# Editing a nanobody against an RCK domain protein

The target is an RCK N-terminal domain-containing protein from a marine sediment metagenome, possibly just one domain of it.

Target sequence: MKQFIVLGLGRFGSAVATTLIELGHEVMGVDNDEEIVDALKDKITQAVQADITEERVLTELGVKNFDAAIVSIATDLETSILVAMMLKEMGLKYIIAKAQNNFPQRWYNGIGLNRANQPKTRSYIS

Starting nanobody: QVQLVESGGGLVQAGGSLRLSCGASGTITSNTLLGWYRQASGKQRELVASILQRGMKNYADSVKGRFTISRDNAKNTVYLQMNSLKPEDTAVYYCKAVDFRRSGTYDYWGQGTQVTVSS

The predicted pose of the binder on its target:
């Protein structure tokens, strides 16, 4: 059993979070949208409404104590990179981020991100 | 508004145990993170442990395996069981509430309780 944090609970983030629960892991999911959080609160270990772009939110939630983080901010590549870099600076060793088709995969690999949540590789995690 | 009252601090010999309590009142929601911070003389405040309503916990590396955080949601009370205490655990321990809202993240602090661990 491992502990995962999923940052962004859109379609892909929610699917990853529920799959990790089915595999017997603990999962915290974080999204700024109250309705999304309410929909998942009984399906994962913990759902939290918060702004994941705020560094102090990540610090207060204790992200460095998780075995891995999944960053699923599919609509904003710059935000995904910012969040991934903050997580790396906080000491988290395993960071998985969704890559955009318009951005080279080697760029994500260069900052320590794994290829887990690209549109055409989404089934890799599940 | 959230109001926090700590209790349970004191003087203890190394290897001993203490249990801290923090009673929270006011607006506590499922999105309210409760926890303990500590500040040793001349140091910055640091996280010790935190807990969410559904029981997911976070610990500082320096206390893992020795400290246990727990929460009684009916009483809005959070506890810190501190075992195998070391002199470096000497600090003022503060209860903290973090309320994550759409409009921002808000902090509330207790007044602190002194824990002193003698060698």
């Amino acid at each position: 059993m491992k502990q995962f944090i999923v940052l962004g609970l859109g379609r892909f983030g929610s699917a990853v979070a529920t799959t990790l629960i089915e595999l017997g892991h603990e999962v915290m999911g974080v999204d700024n949208d109250e309705e999304i959080v309410d929909a998942l609160k009984d399906k994962i270990t913990q759902a939290v409404q918060a702004d994941i772009t705020e560094e102090r939110v990540l610090t207060e939630l204790g992200v460095k104590n998780f075995d891995a983080a999944i960053v699923s901010i599919a609509t904003d590549l710059e935000t995904s990179i910012l969040v991934a870099m903050m997580l790396k600076e906080m000491g988290l060793k395993y960071i998985i981020a969704k890559a955009q088709n318009n951005f080279p995969q080697r760029w994500y690999n260069g900052i320590g991100l794994n290829r887990a949540n690209q549109p055409k590789t989404r089934s890799y995690i599940s | 508004q959230v109001q926090l009252v700590e209790s349970g601090g004191g003087l203890v010999q190394a290897g001993g145990s203490l249990r801290l309590s923090c009673g929270a009142s006011g607006t506590i929601t499922s999105n309210t993170l409760l926890g303990w911070y500590r500040q040793a003389s001349g140091k910055q405040r640091e996280l010790v442990a935190s807990i969410l309503q559904r029981g997911m916990k976070n610990y500082a590396d320096s206390v893992k395996g020795r400290f246990t955080i727990s929460r009684d949601n009916a009483k809005n009370t959070v506890y810190l069981q501190m075992n195998s205490l070391k002199p470096e655990d000497t600090a003022v321990y503060y209860c903290k509430a973090v309320d994550f809202r759409r409009s921002g993240t808000y902090d509330y602090w207790g007044q602190g309780t002194q824990v002193t661990v003698s060698s």

The site spans helices, strands and loops of the target. It offers hydrophobic side chains (M28, V48, V57, L61, F66), polar ones (T45, Q46, Q49) and charges (D42, R56, E60).

Every structure and outcome here is a computed prediction, with nothing measured experimentally. Numbering runs sequentially along each chain rather than following an antibody scheme. Each mutant is built on, and compared with, the running best, initially the starting nanobody.

## 1. N31D and R102Q

In CDR1, binder N31 rests against target Q49 and hydrogen-bonds to its backbone. In CDR3, R102 grazes target N32, E34 and Q49. For predicted binding, the pair is harmful. D31 only brushes target A47, and Q102 makes no lasting contact. Aspartate lacks asparagine's hydrogen-bond donor, which may explain the loss.

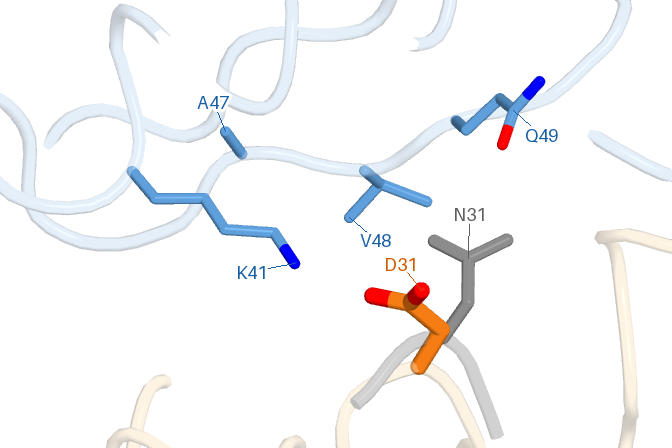
N31D near target A47 and Q49, with the old side chain gray, the new one orange and target residues blue. Here and below, any dashes link polar atoms that lie close in one sampled model; the text follows the consensus of the predictions, so the two can differ.

## 2. L33N and M56H

Binder L33 leans on target E60, while CDR2's M56 spreads over target E26, V27, M28, T45, Q46 and F66. The mutant is predicted to bind worse. N33 gains a hydrogen bond to the E60 backbone, but H56 keeps only M28 and F66. Reduced hydrophobic packing at either position could be responsible.

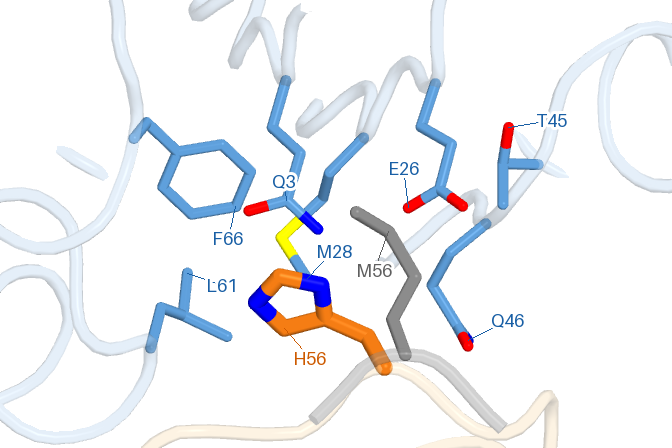
M56H beside target M28, T45 and F66.

## 3. L52F and M56N

Binder L52 sits against target M28 and Q46, both also touched by binder M56. These edits make for essentially unchanged predicted binding. F52 additionally reaches target V48 and L61, while N56 retains only M28. A gain from the ring may offset a loss at 56. Neither edit is kept.

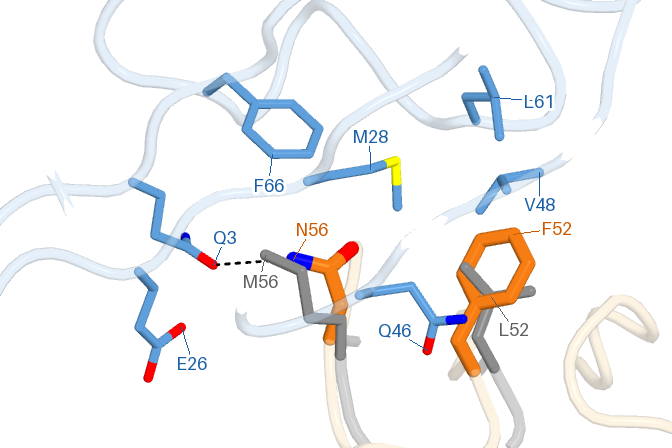
L52F and M56N around target M28, V48 and L61.

## 4. R54N and D107H

Binder R54 forms a salt bridge with target D42 and hydrogen bonds with K41 and Q46. Binder D107 pairs with target R56. For predicted binding, the edits are very harmful. The mutant has no reliable modelled placement, so its contacts are unknown. Removing both salt bridges is a plausible cause.

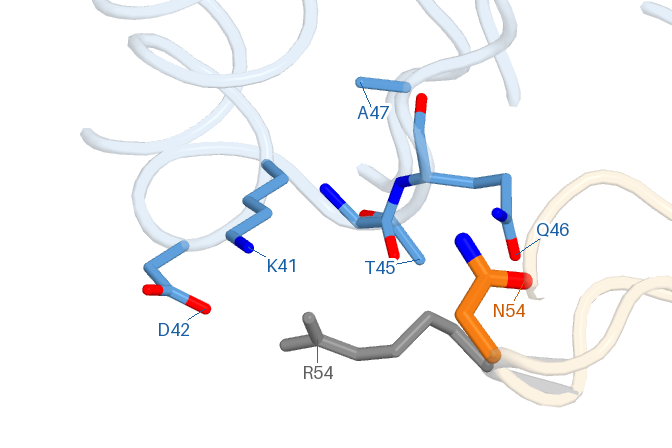
R54N, overlaid on the earlier design's pose, near target K41, D42 and Q46.

## 5. M56I and T105N

Binder M56 covers the patch around target M28, and CDR3's T105 hydrogen-bonds to target E54 and touches target R56. The mutant is expected to bind about as well and is not carried forward. I56 holds M28, T45 and F66, and N105 keeps the E54 bond, perhaps preserving enough of the original interface.

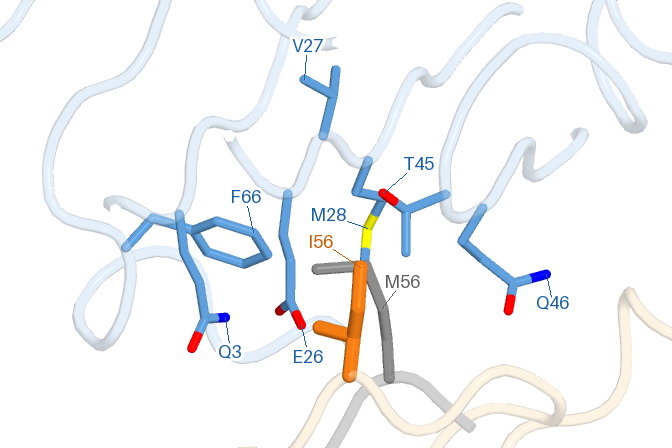
M56I against target M28, T45 and F66.

## 6. V98Y and F100V

In CDR3, V98 touches target E60, and F100 nestles among target A50, V57, E60 and L61. The edits make for a worse predicted binder. Y98 adds contact with target R56, but V100 reaches only A50, and binder N31 stops packing against target Q49. Valine is probably too small to replace the ring, though tyrosine may share the blame.

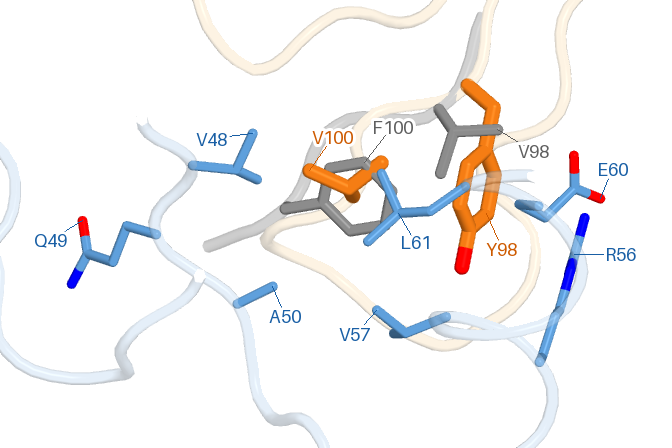
V98Y and F100V near target A50, R56, V57, E60 and L61.

## 7. Q53D and K57R

In CDR2, Q53 skims target Q46, and K57 has no consistent partner. For predicted binding, the pair is beneficial, and this mutant becomes the running best. D53 hydrogen-bonds to Q46, whose amide can donate to a carboxylate, while R57 still lacks a partner. The new bond may help, but the edits are not tested separately.

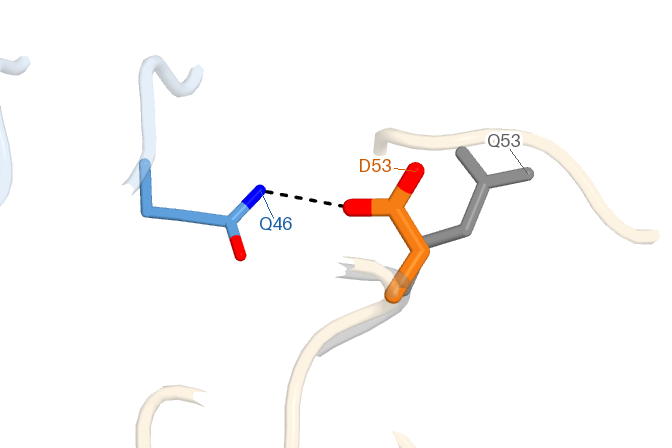
Q53D beside target Q46.

## 8. L52W and M56L

Binder L52 now touches just target Q46, while M56 lies against target M28, T45, Q46 and F66. The mutant is predicted to bind better, and both edits are kept. W52 spans target M28, Q46, V48 and L61, and L56 preserves methionine's contacts. Nearby, the backbone of binder R57 bonds to target Q3, and binder N58 meets target N65. Tryptophan's broad ring likely covers hydrophobic surface that leucine leaves open.

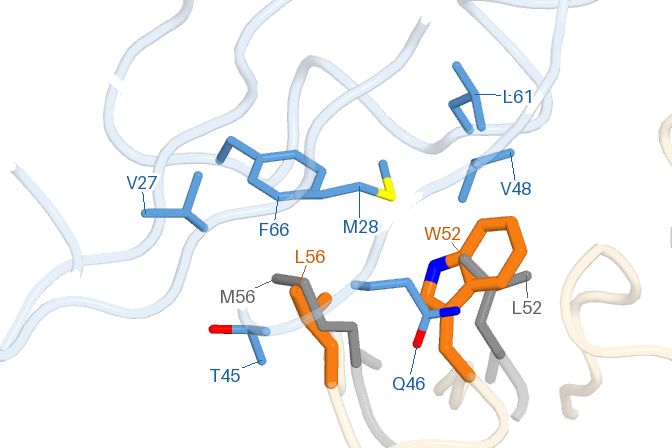
L52W and M56L against target M28, V48, L61 and F66.

## 9. R54L and L56I

Binder R54 bonds to target K41, D42 and Q46, and L56 occupies the patch around target M28 and F66. The edits make for a far worse predicted binder. L54 merely grazes target T45 and Q46, whereas I56 keeps leucine's partners. The lost salt bridge and hydrogen bonds are a likely cause, although isoleucine's shape could also matter.

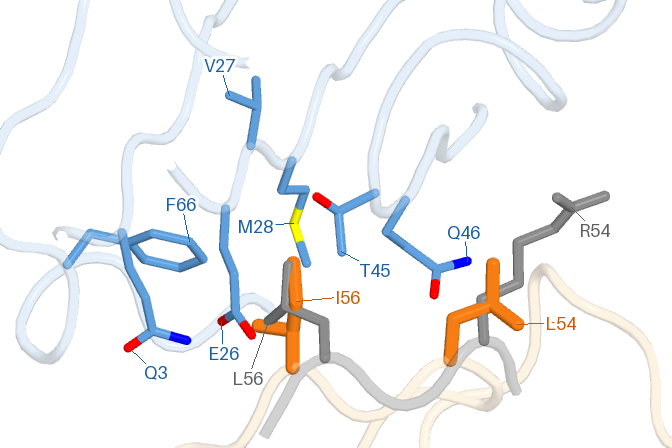
R54L and L56I near target M28, T45, Q46 and F66.

## 10. W52F and R102P

Binder W52 covers target M28, Q46, V48 and L61, while R102 only brushes target Q49. For predicted binding, the pair is harmful. Both new residues keep the same partners, so the contacts do not explain the result. The smaller ring might bury less surface, or proline might constrain CDR3 unfavorably.

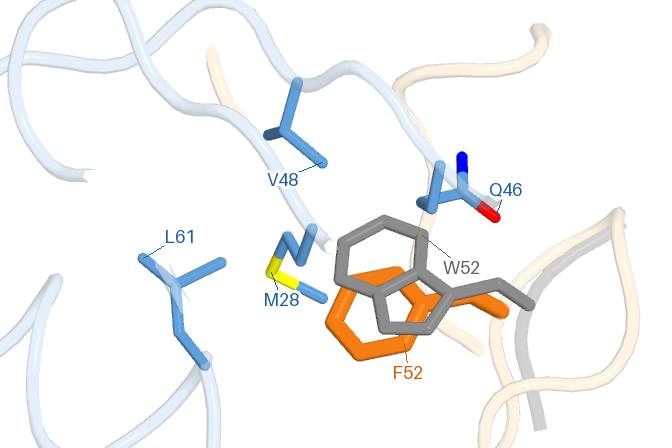
W52F among target M28, Q46, V48 and L61.

## 11. L56Y and N58G

Binder L56 contacts target M28, T45, Q46 and F66, and N58 rests on target N65. The mutant is predicted to bind far worse. Y56 adds target E26, but G58 loses contact, and the hydrogen bonds from binder R54 to target K41 and binder R57 to target Q3 disappear. A bulky ring, a flexible glycine or both may unsettle CDR2.

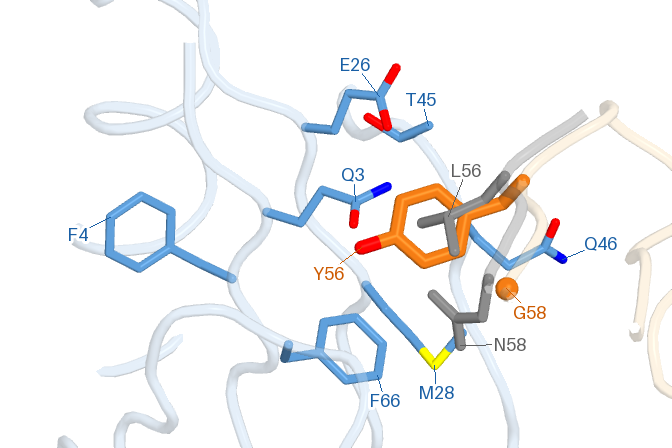
L56Y and N58G, with target Q3, E26, M28 and F66.

## 12. D53S and T105W

Binder D53 hydrogen-bonds to target Q46. Binder T105 touches target R56 and bonds to it through its own backbone. The edits make for a better predicted binder, which becomes the running best.

W105 lies across target R56, V57 and E60, while S53 hardly reaches Q46. Binder R54 and R102 gain hydrogen bonds to the backbones of target T45 and D51, respectively, and binder D107 loses its salt bridge. Tryptophan can cover both valine and the carbon stems of charged side chains, which may outweigh the lost polar contacts.

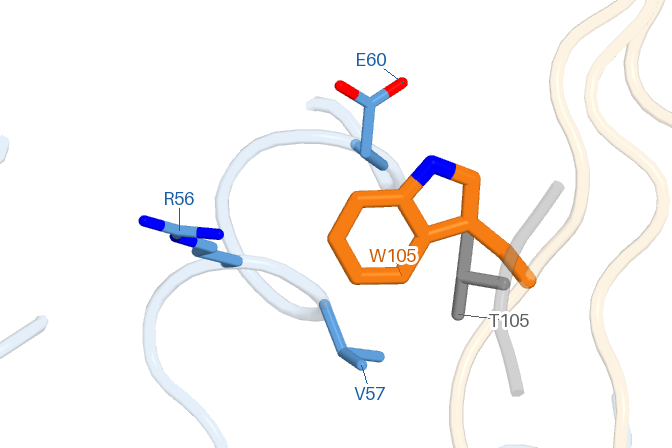
T105W against target R56, V57 and E60.

## 13. N31V and L56I

Binder N31 touches target V48 and Q49 and bonds to the Q49 backbone, while L56 sits on target M28, T45 and F66. For predicted binding, the edits are very harmful. V31 only skims target Q46 and A47, and binder F100 loses target A50 and V57. I56 keeps leucine's partners and adds target Q3. Valine's side chain cannot hydrogen-bond, which probably contributes.

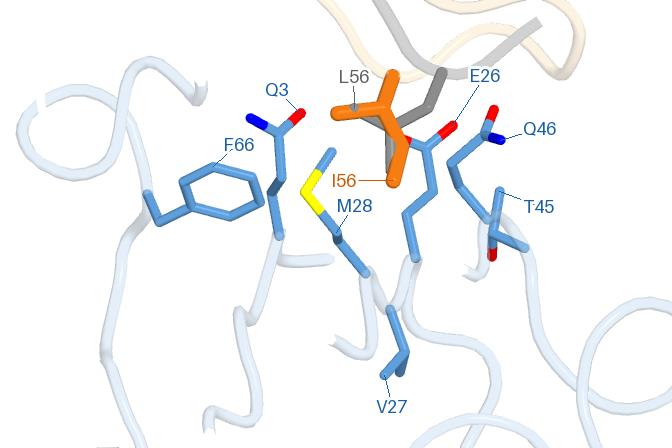
L56I near target Q3, M28, T45 and F66.

## 14. L56I and R101I

Binder L56 again starts on target M28, T45 and F66, and R101 lightly touches target Q49, A50 and D51. The mutant is expected to bind far worse. I56 keeps those partners and I101 settles against Q49, so their own contacts explain little. Elsewhere, the backbone bonds to target Q3 and D51 vanish, and binder W105 leaves target E60. Either edit may shift the loops.

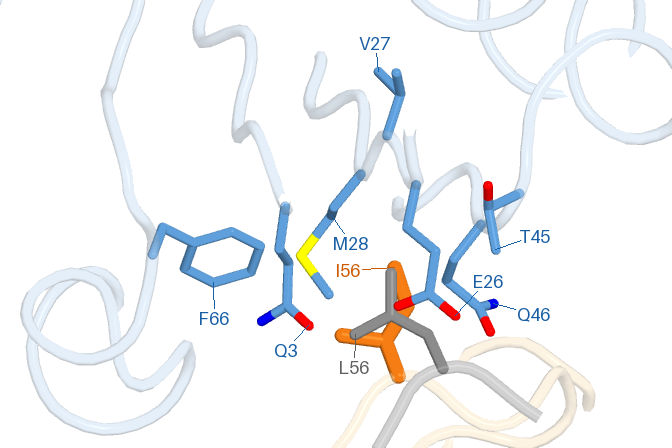
L56I beside target M28, T45 and F66.

## 15. R54E and R57T

Binder R54 pairs with target D42 and hydrogen-bonds to target K41, T45 and Q46, while the backbone of binder R57 bonds to target Q3. The edits make for a far worse predicted binder. E54 contacts only Q46, and T57 just grazes Q3. Glutamate likely suits this spot poorly, since it brings a negative charge toward D42 and cannot donate to backbone carbonyls.

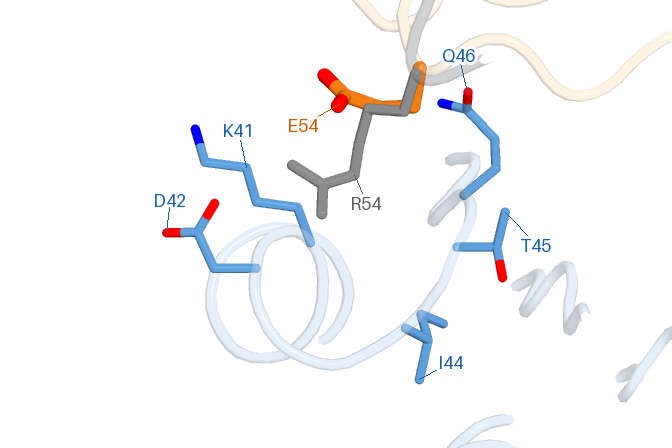
R54E near target K41, D42, T45 and Q46.

## What this target wants

The overall best is mutant 12, predicted to bind far better than the start, with a confidently modelled interface. It carries L52W, Q53S, M56L, K57R and T105W.

Final sequence: QVQLVESGGGLVQAGGSLRLSCGASGTITSNTLLGWYRQASGKQRELVASIWSRGLRNYADSVKGRFTISRDNAKNTVYLQMNSLKPEDTAVYYCKAVDFRRSGWYDYWGQGTQVTVSS

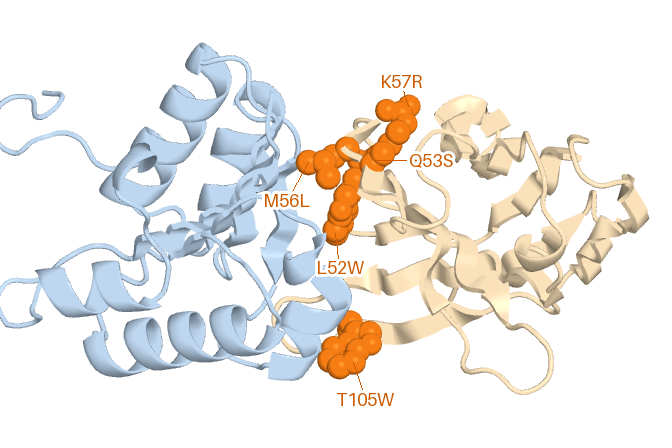
The final complex, with the target pale blue, the binder pale orange and side chains that differ from the start as orange spheres.

The edits come in pairs, so individual roles are inferred. The predictions favor large aromatics on the binder: W52 over target M28, V48 and L61, F100 among target A50, V57, E60 and L61, and W105 along the target helix bearing R56 and E60.

They also favor hydrogen-bond donors facing the target's backbone. Binder N31 serves target Q49, and binder R54 serves target K41 and T45 while pairing with D42. Binder K96 retains a salt bridge to target E60, though no edit tests it.

At binder position 56, the favored designs place leucine on target M28, T45 and F66. Isoleucine deserves caution: it appears in a neutral mutant early on, but in a far worse one whenever it replaces leucine.

The predictions argue against shrinking the rings at binder 52 and 100, removing the donors at 31 and 54, or combining tyrosine at 56 with glycine at 58.